Biochemist: What surface does this antibody Fv cover on its target, a DUF504 domain-containing protein from Flavobacteriia?

The target sequence is: MSEISKVVKTQSVHDSVYDRAELVEKELIPAMKFPVEEVLLTEEERKQRARKIHRATSLGNLEKHKVHIVFEDNNGLKKTSTTIWAQTEKKIVLKGGNSIPVHRIWEVVI

The starting Fv is: VH: QVQLQESGPGLVKPSETLSLTCTVSGFSVSKYDLHWVRQAPGKGLEWLGVIFTGGSPYYNTPFTSRLTISVDTSKNQFSLKLSSVTAADTAVYYCAREEDSSLDHWGQGTLVTVSS VL: EIVLTQSPDFQSVTPKEKVTITCRASQSVDSLLHWYQQKPDQSPKLLIKHAKKLESGIPSRFSGSGSGTDFTLTINSLEAEDAATYYCQQSLSMPFTFGQGTKLEIK

Predicted starting complex, target first:
């Protein structure tokens, strides 16, 4: 199932994935289940994601800057608008304390 | 081929608003974080601010009350407005594109003189 | 704000010599340190990104090294066309900051 979604997502990631993602409140995230598979296929994409997360976290801590986070649980593409408070090795921590595993993040839009 | 070009009035009166446009080709303004940098005559480079792909701007601290950066996707342009200018705002103004965390392409720059 | 301090401010150099320019950051910028060349009356040109990655089209006599707080730009056999001002710049945190510049002249 995810192979077709992955092909579409790599061709126009932030436009196609962002538009298809269901907007959800961050309070719904604790009930979600996240597969172990990494959504980004290339090392370059993963590096760019990591840099965008770092920048978003810095802006959130300094200026309470909200960002959009596009991610995928076992039920499909979702997005939420919130502040990133911190990043650990494997997850981001959102305003309010909920977290999303980094390997399930398609895009962070500032 | 990636190109950026600054345009706008070269002379601005004190207390008025400096307004510049950067026209780009070879890429879409909606796909890259876009920056303004200036350089006073004989001086170093000063970062002014950025507009991110999501539409949020970030301005360097001295300019937060006077600077506006905006994007016009339909014209493939982004712009700078700096209000309440003084002679200290006389500089060459550059627009630049960010790729992979560095400023990989710059416009040729445009001199703006604030006459007293 | 992260302050970048370059050394030296000015250097007059004989062609074919090795030139070293340093950049020191007031706090770690990891590898997010970039080098630009600006010739008189021209816009800056990206030479090296991420401390060490040579940009496409830049001659191999240019190289960069360092991480964290201490960075070096090296020109391994100076040519006359390398007379310019060189700037380091960090992109780890907002605001972006530039070093004060190093002006390089040919004797």
């Amino acid at each position: 199932m995810s192979e077709i979604s992955k092909v579409v997502k790599t061709q126009s990631v932030h436009d196609s994935v962002y538009d298809r993602a269901e907007l959800v409140e961050k309070e719904l995230i604790p009930a979600m289940k996240f597969p172990v598979e990494e959504v980004l296929l290339t090392e370059e994409e993963r590096k760019q994601r990591a840099r965008k997360i770092h920048r978003a976290t810095s802006l959130g801590n300094l200026e309470k800057h909200k960002v959009h986070i596009v991610f995928e649980d076992n039920n499909g593409l979702k997005k939420t608008s919130t502040t990133i408070w911190a990043q650990t090795e494997k997850k981001i921590v959102l305003k309010g304390g909920n977290s999303i595993p980094v390997h399930r993040i398609w895009e962070v839009v500032i | 081929q990636v190109q950026l070009q600054e345009s706008g009035p070269g002379l601005v009166k004190p207390s008025e608003t400096l307004s510049l446009t950067c026209t780009v080709s070879g890429f879409s303004v909606s796909k890259y974080d876009l920056h303004w940098v200036r350089q006073a005559p004989g001086k170093g480079l000063e970062w002014l601010g950025v507009i991110f792909t999501g539409g949020s701007p970030y301005y360097n601290t001295p300019f937060t009350s006077r600077l506006t950066i905006s994007v016009d996707t339909s014209k493939n342009q982004f712009s700078l407005k700096l209000s309440s200018v003084t002679a200290a705002d006389t500089a060459v103004y550059y627009c630049a594109r960010e790729e992979d965390s560095s400023l990989d392409h710059w416009g040729q720059g445009t001199l703006v003189t604030v006459s007293s | 704000e992260i302050v970048l301090t370059q050394s030296p401010d000015f250097q007059s150099v004989t062609p074919k010599e090795k030139v070293t320019i340093t950049c020191r950051a007031s706090q770690s910028v990891d590898s997010l340190l970039h080098w630009y060349q600006q010739k008189p009356d021209q816009s800056p040109k990206l030479l090296i990104k991420h401390a060490k990655k040579l940009e496409s089209g830049i001659p191999s006599r240019f190289s960069g090294s360092g991480s964290g707080t201490d960075f070096t730009l090296t020109i391994n056999s100076l040519e006359a066309e390398d007379a310019a001002t060189y700037y380091c710049q960090q992109s780890l945190s907002m605001p972006f900051t530039f070093g004060q510049g190093t002006k390089l002249e040919i004797k």

Structural biologist: Mainly one face of a helix, with nearby loop residues. The structures and binding effects are all predictions, and they may be mistaken. Numbering runs sequentially along each chain, not by an antibody scheme.

Biochemist: The first mutant combines heavy S56K and light L92V. Heavy Ser56 hydrogen-bonds to target His65 and the Ile110 backbone, while light Leu92 rests against target His54. Is it a stronger binder?

Structural biologist: No, it is predicted to be far weaker, with no reliable placement on the target. Lysine may be too long for the serine's site, but the two effects cannot be separated.

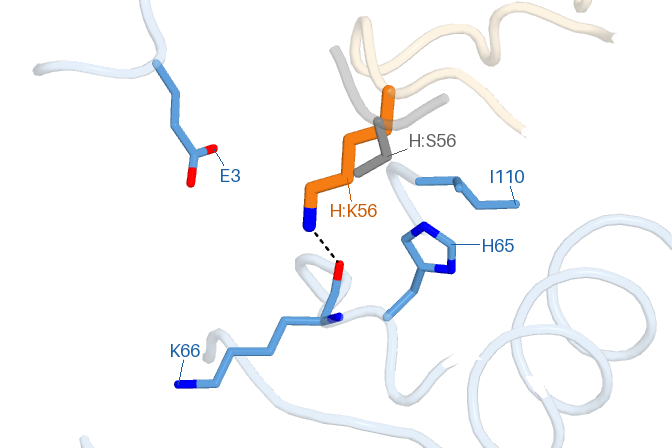
Heavy S56K near target His65 and Ile110, with the old side chain gray, the new one orange and target residues blue. Here and below, any dashes link polar atoms that lie close in one sampled model; the description keeps to bonds found in a majority of the models.

Biochemist: Light Met94 lies against target Arg55. Suppose I say light M94E would impair recognition. True?

Structural biologist: Not true; predicted recognition improves greatly, and this becomes the current lead. Glutamate forms a salt bridge with target Arg55, and that charge pairing probably explains the gain. Heavy Tyr58 also reaches target Leu62, and heavy Ser101 replaces light His50 in hydrogen-bonding to target Arg51.

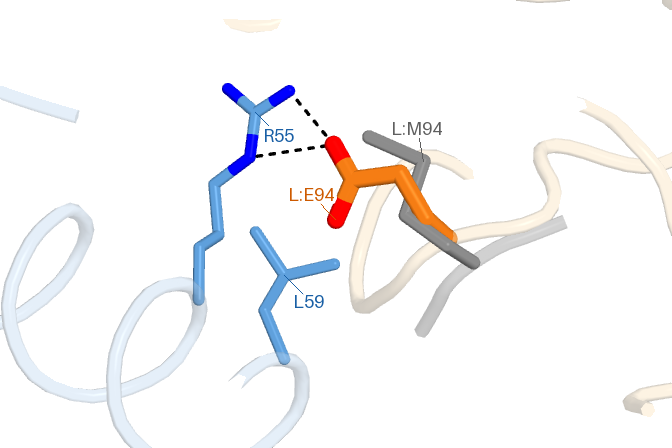
Light M94E with target Arg55 and Leu59.

Biochemist: Light Leu32 touches target Arg51. Relative to the current lead, is light L32W tighter or looser?

Structural biologist: Looser, by prediction. Tryptophan contacts target Lys47, Gln48 and Arg51, but heavy Ser56 loses hydrogen bonds, and heavy Glu98 switches its salt bridge from target Arg55 to Arg51. The bulky ring seems to gain contacts at the expense of better ones.

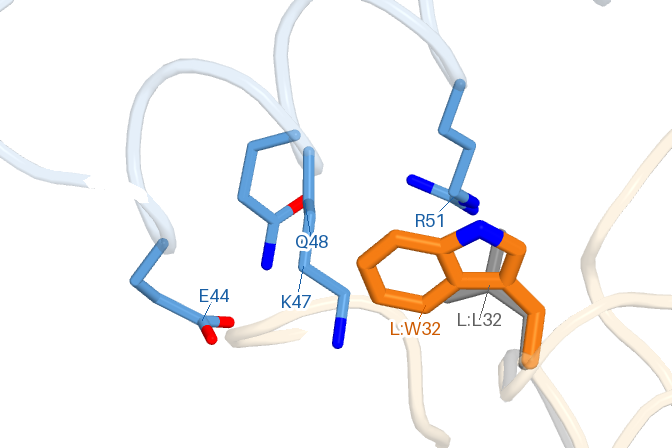
Light L32W with target Lys47, Gln48 and Arg51.

Biochemist: Heavy Phe52 sits against target Leu59 and Ile110, and heavy Ser56 bonds to target His65 and Ile110. Does heavy F52Y with heavy S56K make a stronger binder?

Structural biologist: No, a far weaker one is expected, and no dependable complex emerges. Both mutations add size near target Ile110, so either could cause crowding.

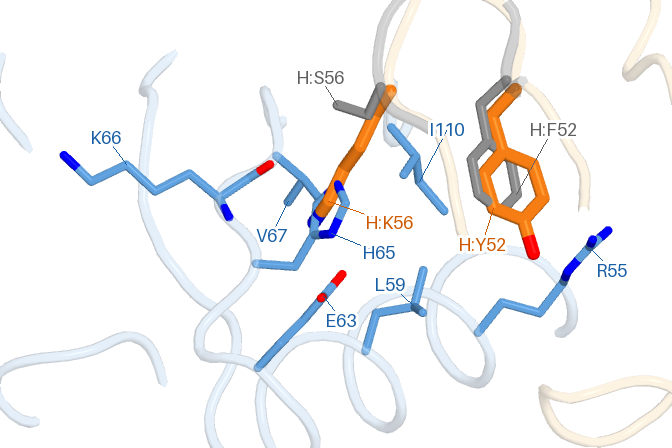
Heavy F52Y and S56K overlaid on the earlier pose, with target Leu59, His65 and Ile110.

Biochemist: Heavy S56E changes only that hydrogen-bonding serine. It would impair recognition: true?

Structural biologist: True, predicted recognition suffers badly, and the Fv has no well-defined position. Since mutants carrying either charge here fare poorly, length may matter more than charge.

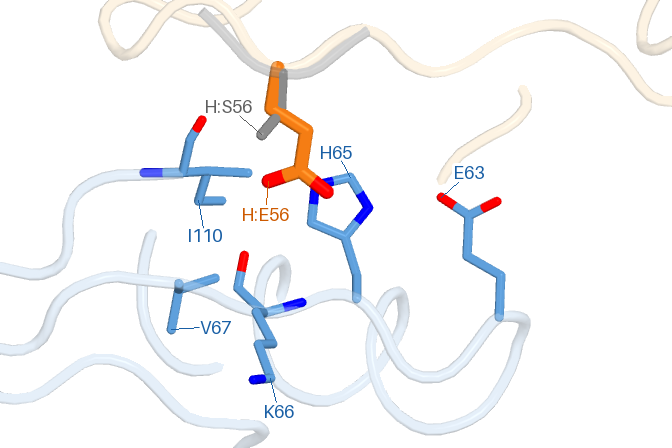
Heavy S56E overlaid on the earlier pose, with target His65 and Ile110.

Biochemist: Light Ser93 grazes target Arg51, His54 and Ser58, and light Glu94 pairs with target Arg55. Is light S93Y plus light E94Q tighter or looser?

Structural biologist: Much looser in the model, and the Fv sits differently: light Tyr93 meets target Gln87, while light Gln94 contacts target Trp85 and the Gln87 backbone. Lost charge, added bulk or both could disfavor the original site.

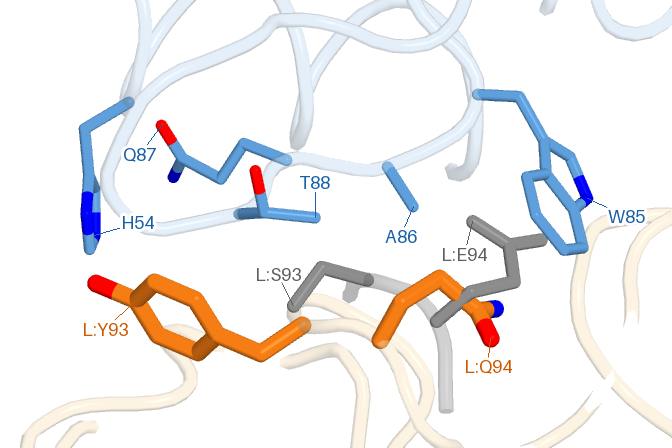
Light S93Y and E94Q with target His54, Trp85 and Gln87.

Biochemist: Take heavy F52Y alone, at the ring touching target Leu59 and Ile110. Is that a stronger binder?

Structural biologist: No, it is computed to be far weaker, without a trustworthy binding geometry. Tyrosine adds only a hydroxyl, so this nonpolar patch probably lacks the room or a hydrogen-bond partner for it.

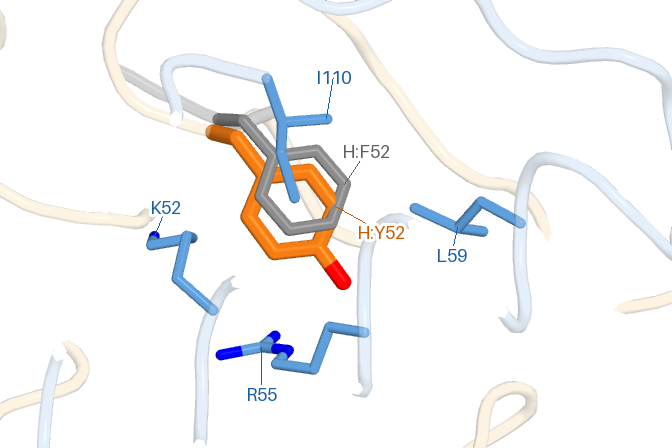
Heavy F52Y overlaid on the earlier pose, with target Leu59 and Ile110.

Biochemist: Heavy S56R replaces the serine bonded to target His65 and Ile110. Is it true that recognition would suffer?

Structural biologist: True, the predicted loss is large. Arginine still touches and hydrogen-bonds to target His65, but the Ile110 contacts disappear. That suggests a small residue lets this heavy-chain loop approach the target backbone closely.

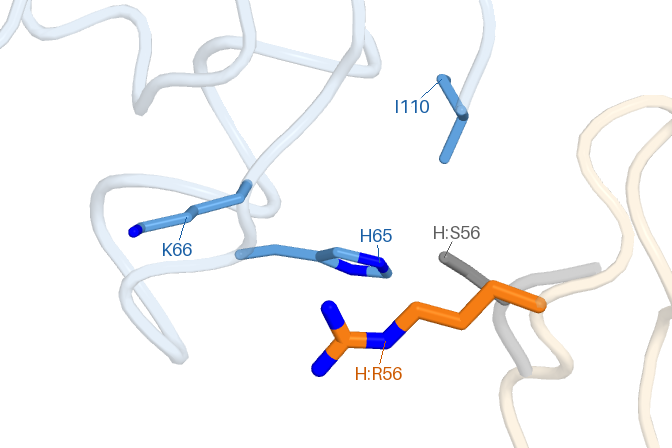
Heavy S56R with target His65, Lys66 and Ile110.

Biochemist: Light S93L alters the serine that skims the target helix. Tighter or looser?

Structural biologist: Far looser, the prediction says, with no convincing docked arrangement. The serine's faint contacts do not explain this; perhaps leucine does not fit, or it reshapes the loop.

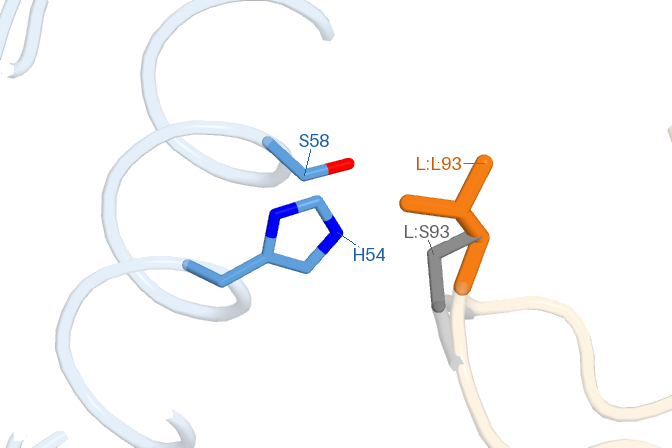
Light S93L overlaid on the earlier pose, with target His54 and Ser58.

Biochemist: Light E94D shortens the side chain paired with target Arg55. Is this mutant stronger?

Structural biologist: No, it is predicted to bind about as well. Aspartate keeps the salt bridge, while heavy Phe52 gains contact with target Arg55 and heavy Tyr58 loses target Leu62. Charge appears to matter more than reach here. The current lead keeps glutamate.

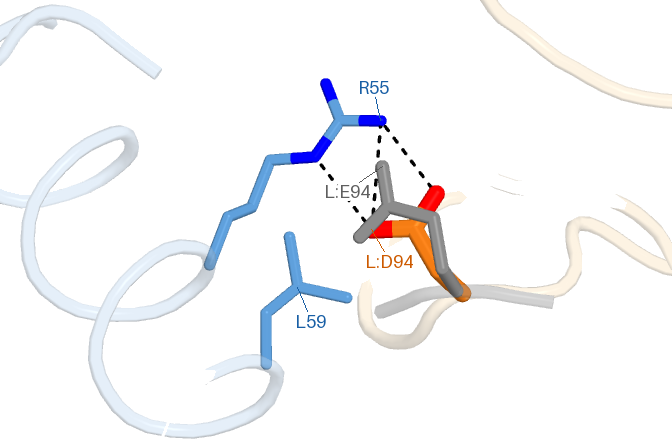
Light E94D with target Arg55 and Leu59.

Biochemist: Heavy Gly55 brushes target Ile110, beside the hydrogen bonds of heavy Ser56. Heavy G55S with heavy S56D would impair recognition: true?

Structural biologist: True, severely so in the prediction, which leaves the placement uncertain. Aspartate may be unable to replace serine's hydroxyl as a hydrogen-bond donor, or losing glycine may strain the turn.

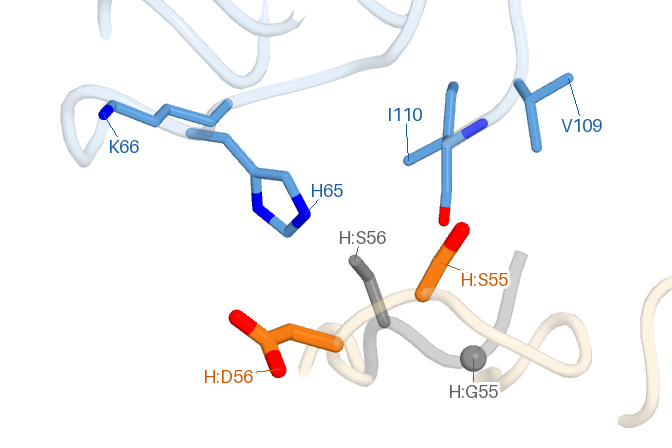
Heavy G55S and S56D overlaid on the earlier pose, with target His65 and Ile110.

Biochemist: Heavy Phe52 covers target Leu59 and Ile110, and light Phe96 leans on target Arg55. Is heavy F52Y with light F96V tighter or looser?

Structural biologist: Much looser as modelled, with no credible bound structure. Heavy F52Y already does that alone, so this says little about the valine.

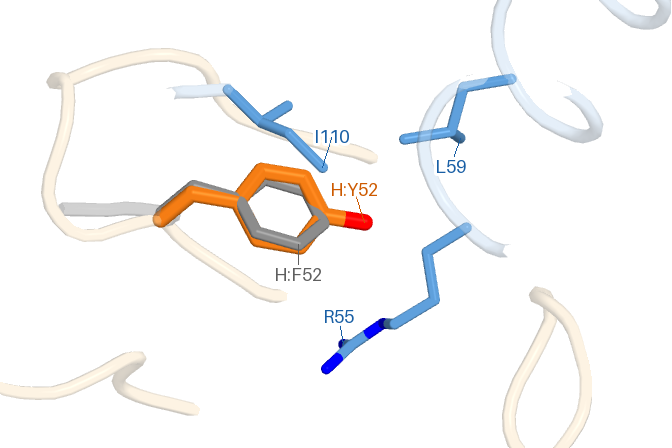
Heavy F52Y overlaid on the earlier pose, with target Arg55, Leu59 and Ile110.

Biochemist: Heavy G55A and light S93Y enlarge residues that scarcely reach target Ile110 and the helix, respectively. Is the pair a stronger binder?

Structural biologist: No, predicted binding is far weaker, and no orientation is well supported. Both positions may need small residues, though neither mutation is isolated.

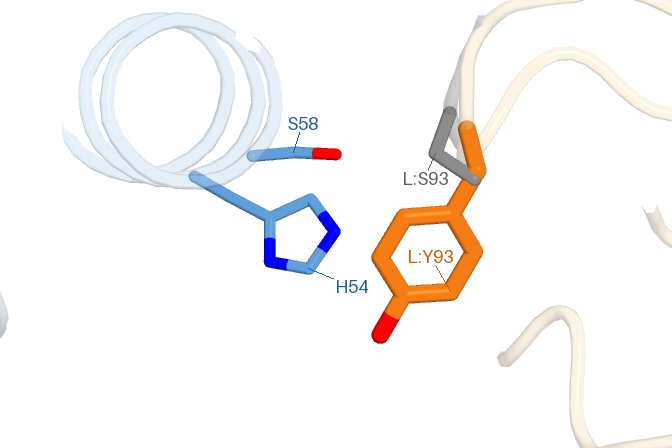
Light S93Y overlaid on the earlier pose, with target His54 and Ser58.

Biochemist: Light Leu92 touches target His54, and its backbone hydrogen-bonds to target Arg51. Light L92R would impair recognition: true?

Structural biologist: True, recognition is expected to decline. Arginine hydrogen-bonds to target His54, but heavy Ser56 loses its bond to target His65, heavy Tyr58 leaves target Leu62, and light Phe96 leaves target Arg55. Those losses plausibly outweigh the local gain.

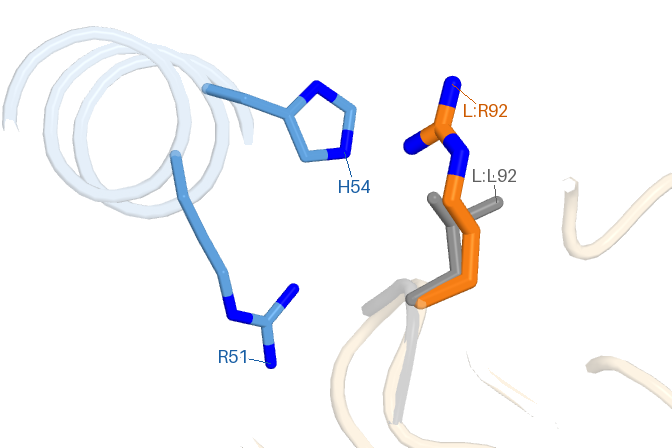
Light L92R with target Arg51 and His54.

Biochemist: Heavy Leu34 makes no consistent target contact, and heavy Ser101 hydrogen-bonds to target Arg51. Is heavy L34W with heavy S101W tighter or looser?

Structural biologist: Tighter, by prediction, so both join the current lead. Heavy Trp101 lies against target Arg51, His54 and Arg55, while heavy Trp34 still lacks a regular target partner. The Fv shifts: heavy Asp33 trades target Arg55 for Arg51, heavy Glu98 also pairs with that arginine, and the light Ser91 backbone bonds to target Arg55. Heavy Asp100 moves clear of the like-charged target Glu44. An aromatic ring suits arginine's flat, charged group, which may explain the gain, but heavy Trp34 could contribute indirectly.

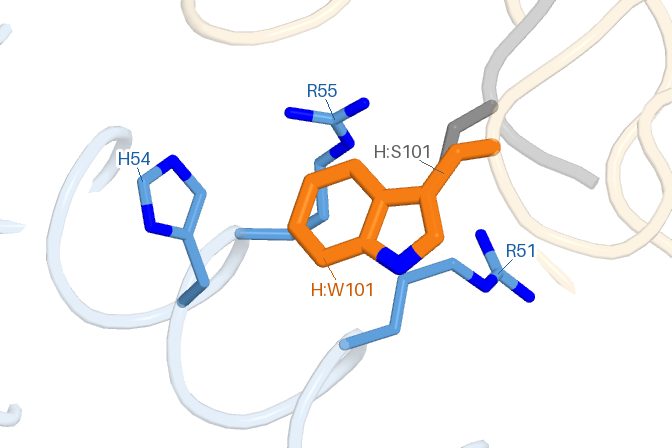
Heavy S101W with target Arg51, His54 and Arg55.

Biochemist: Light Leu92 now rests on target His54, with backbone hydrogen bonds to target His54 and Arg55. Is light L92P a stronger binder?

Structural biologist: No, it is predicted to be weaker. Proline only grazes target His54 and Ser58, and those hydrogen bonds vanish along with the one from light Ser91. Its rigid ring probably distorts the loop.

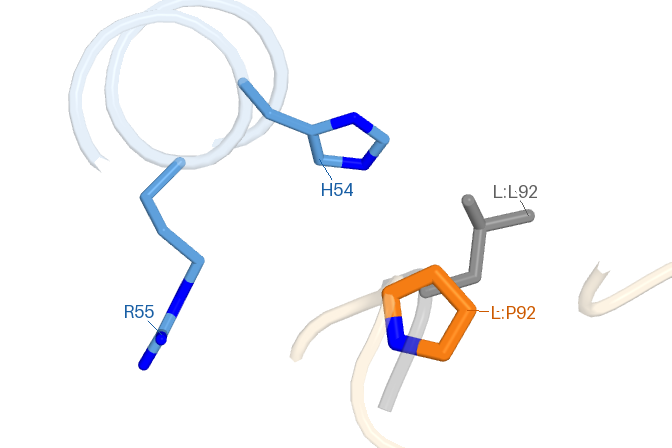
Light L92P with target His54 and Arg55.

Biochemist: Which design comes out best overall?

Structural biologist: The one carrying light M94E, heavy L34W and heavy S101W. It is predicted to bind far better than the start, with moderate confidence in the modelled interface.

Its sequence is: VH: QVQLQESGPGLVKPSETLSLTCTVSGFSVSKYDWHWVRQAPGKGLEWLGVIFTGGSPYYNTPFTSRLTISVDTSKNQFSLKLSSVTAADTAVYYCAREEDWSLDHWGQGTLVTVSS VL: EIVLTQSPDFQSVTPKEKVTITCRASQSVDSLLHWYQQKPDQSPKLLIKHAKKLESGIPSRFSGSGSGTDFTLTINSLEAEDAATYYCQQSLSEPFTFGQGTKLEIK

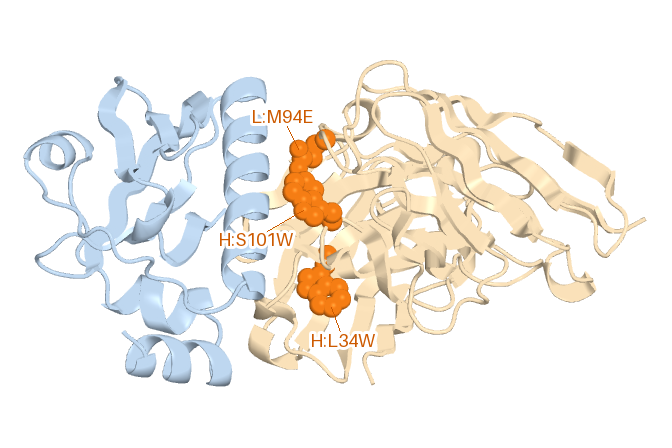
The whole complex, with the target pale blue, the Fv pale orange, and light M94E, heavy L34W and heavy S101W as orange spheres.

Biochemist: So what does this target want from a binder?

Structural biologist: The predictions favor acidic and aromatic side chains around the basic helix. Heavy Asp33, heavy Glu98 and either acid at light 94 balance target Arg51, Lys52 and Arg55. Light Phe96 and heavy Trp101, the latter seen only alongside heavy Trp34, supply rings against that patch. Nearby, target Leu59 and Ile110 suit phenylalanine at heavy 52, target His65 and the Ile110 backbone suit serine at heavy 56, and target His54 suits leucine at light 92.

They disfavor a hydroxyl on the heavy 52 ring, larger charged residues at heavy 56, extra bulk at light 32 or 93, and arginine or proline at light 92. Keeping heavy Gly55 looks prudent, though it is never changed alone.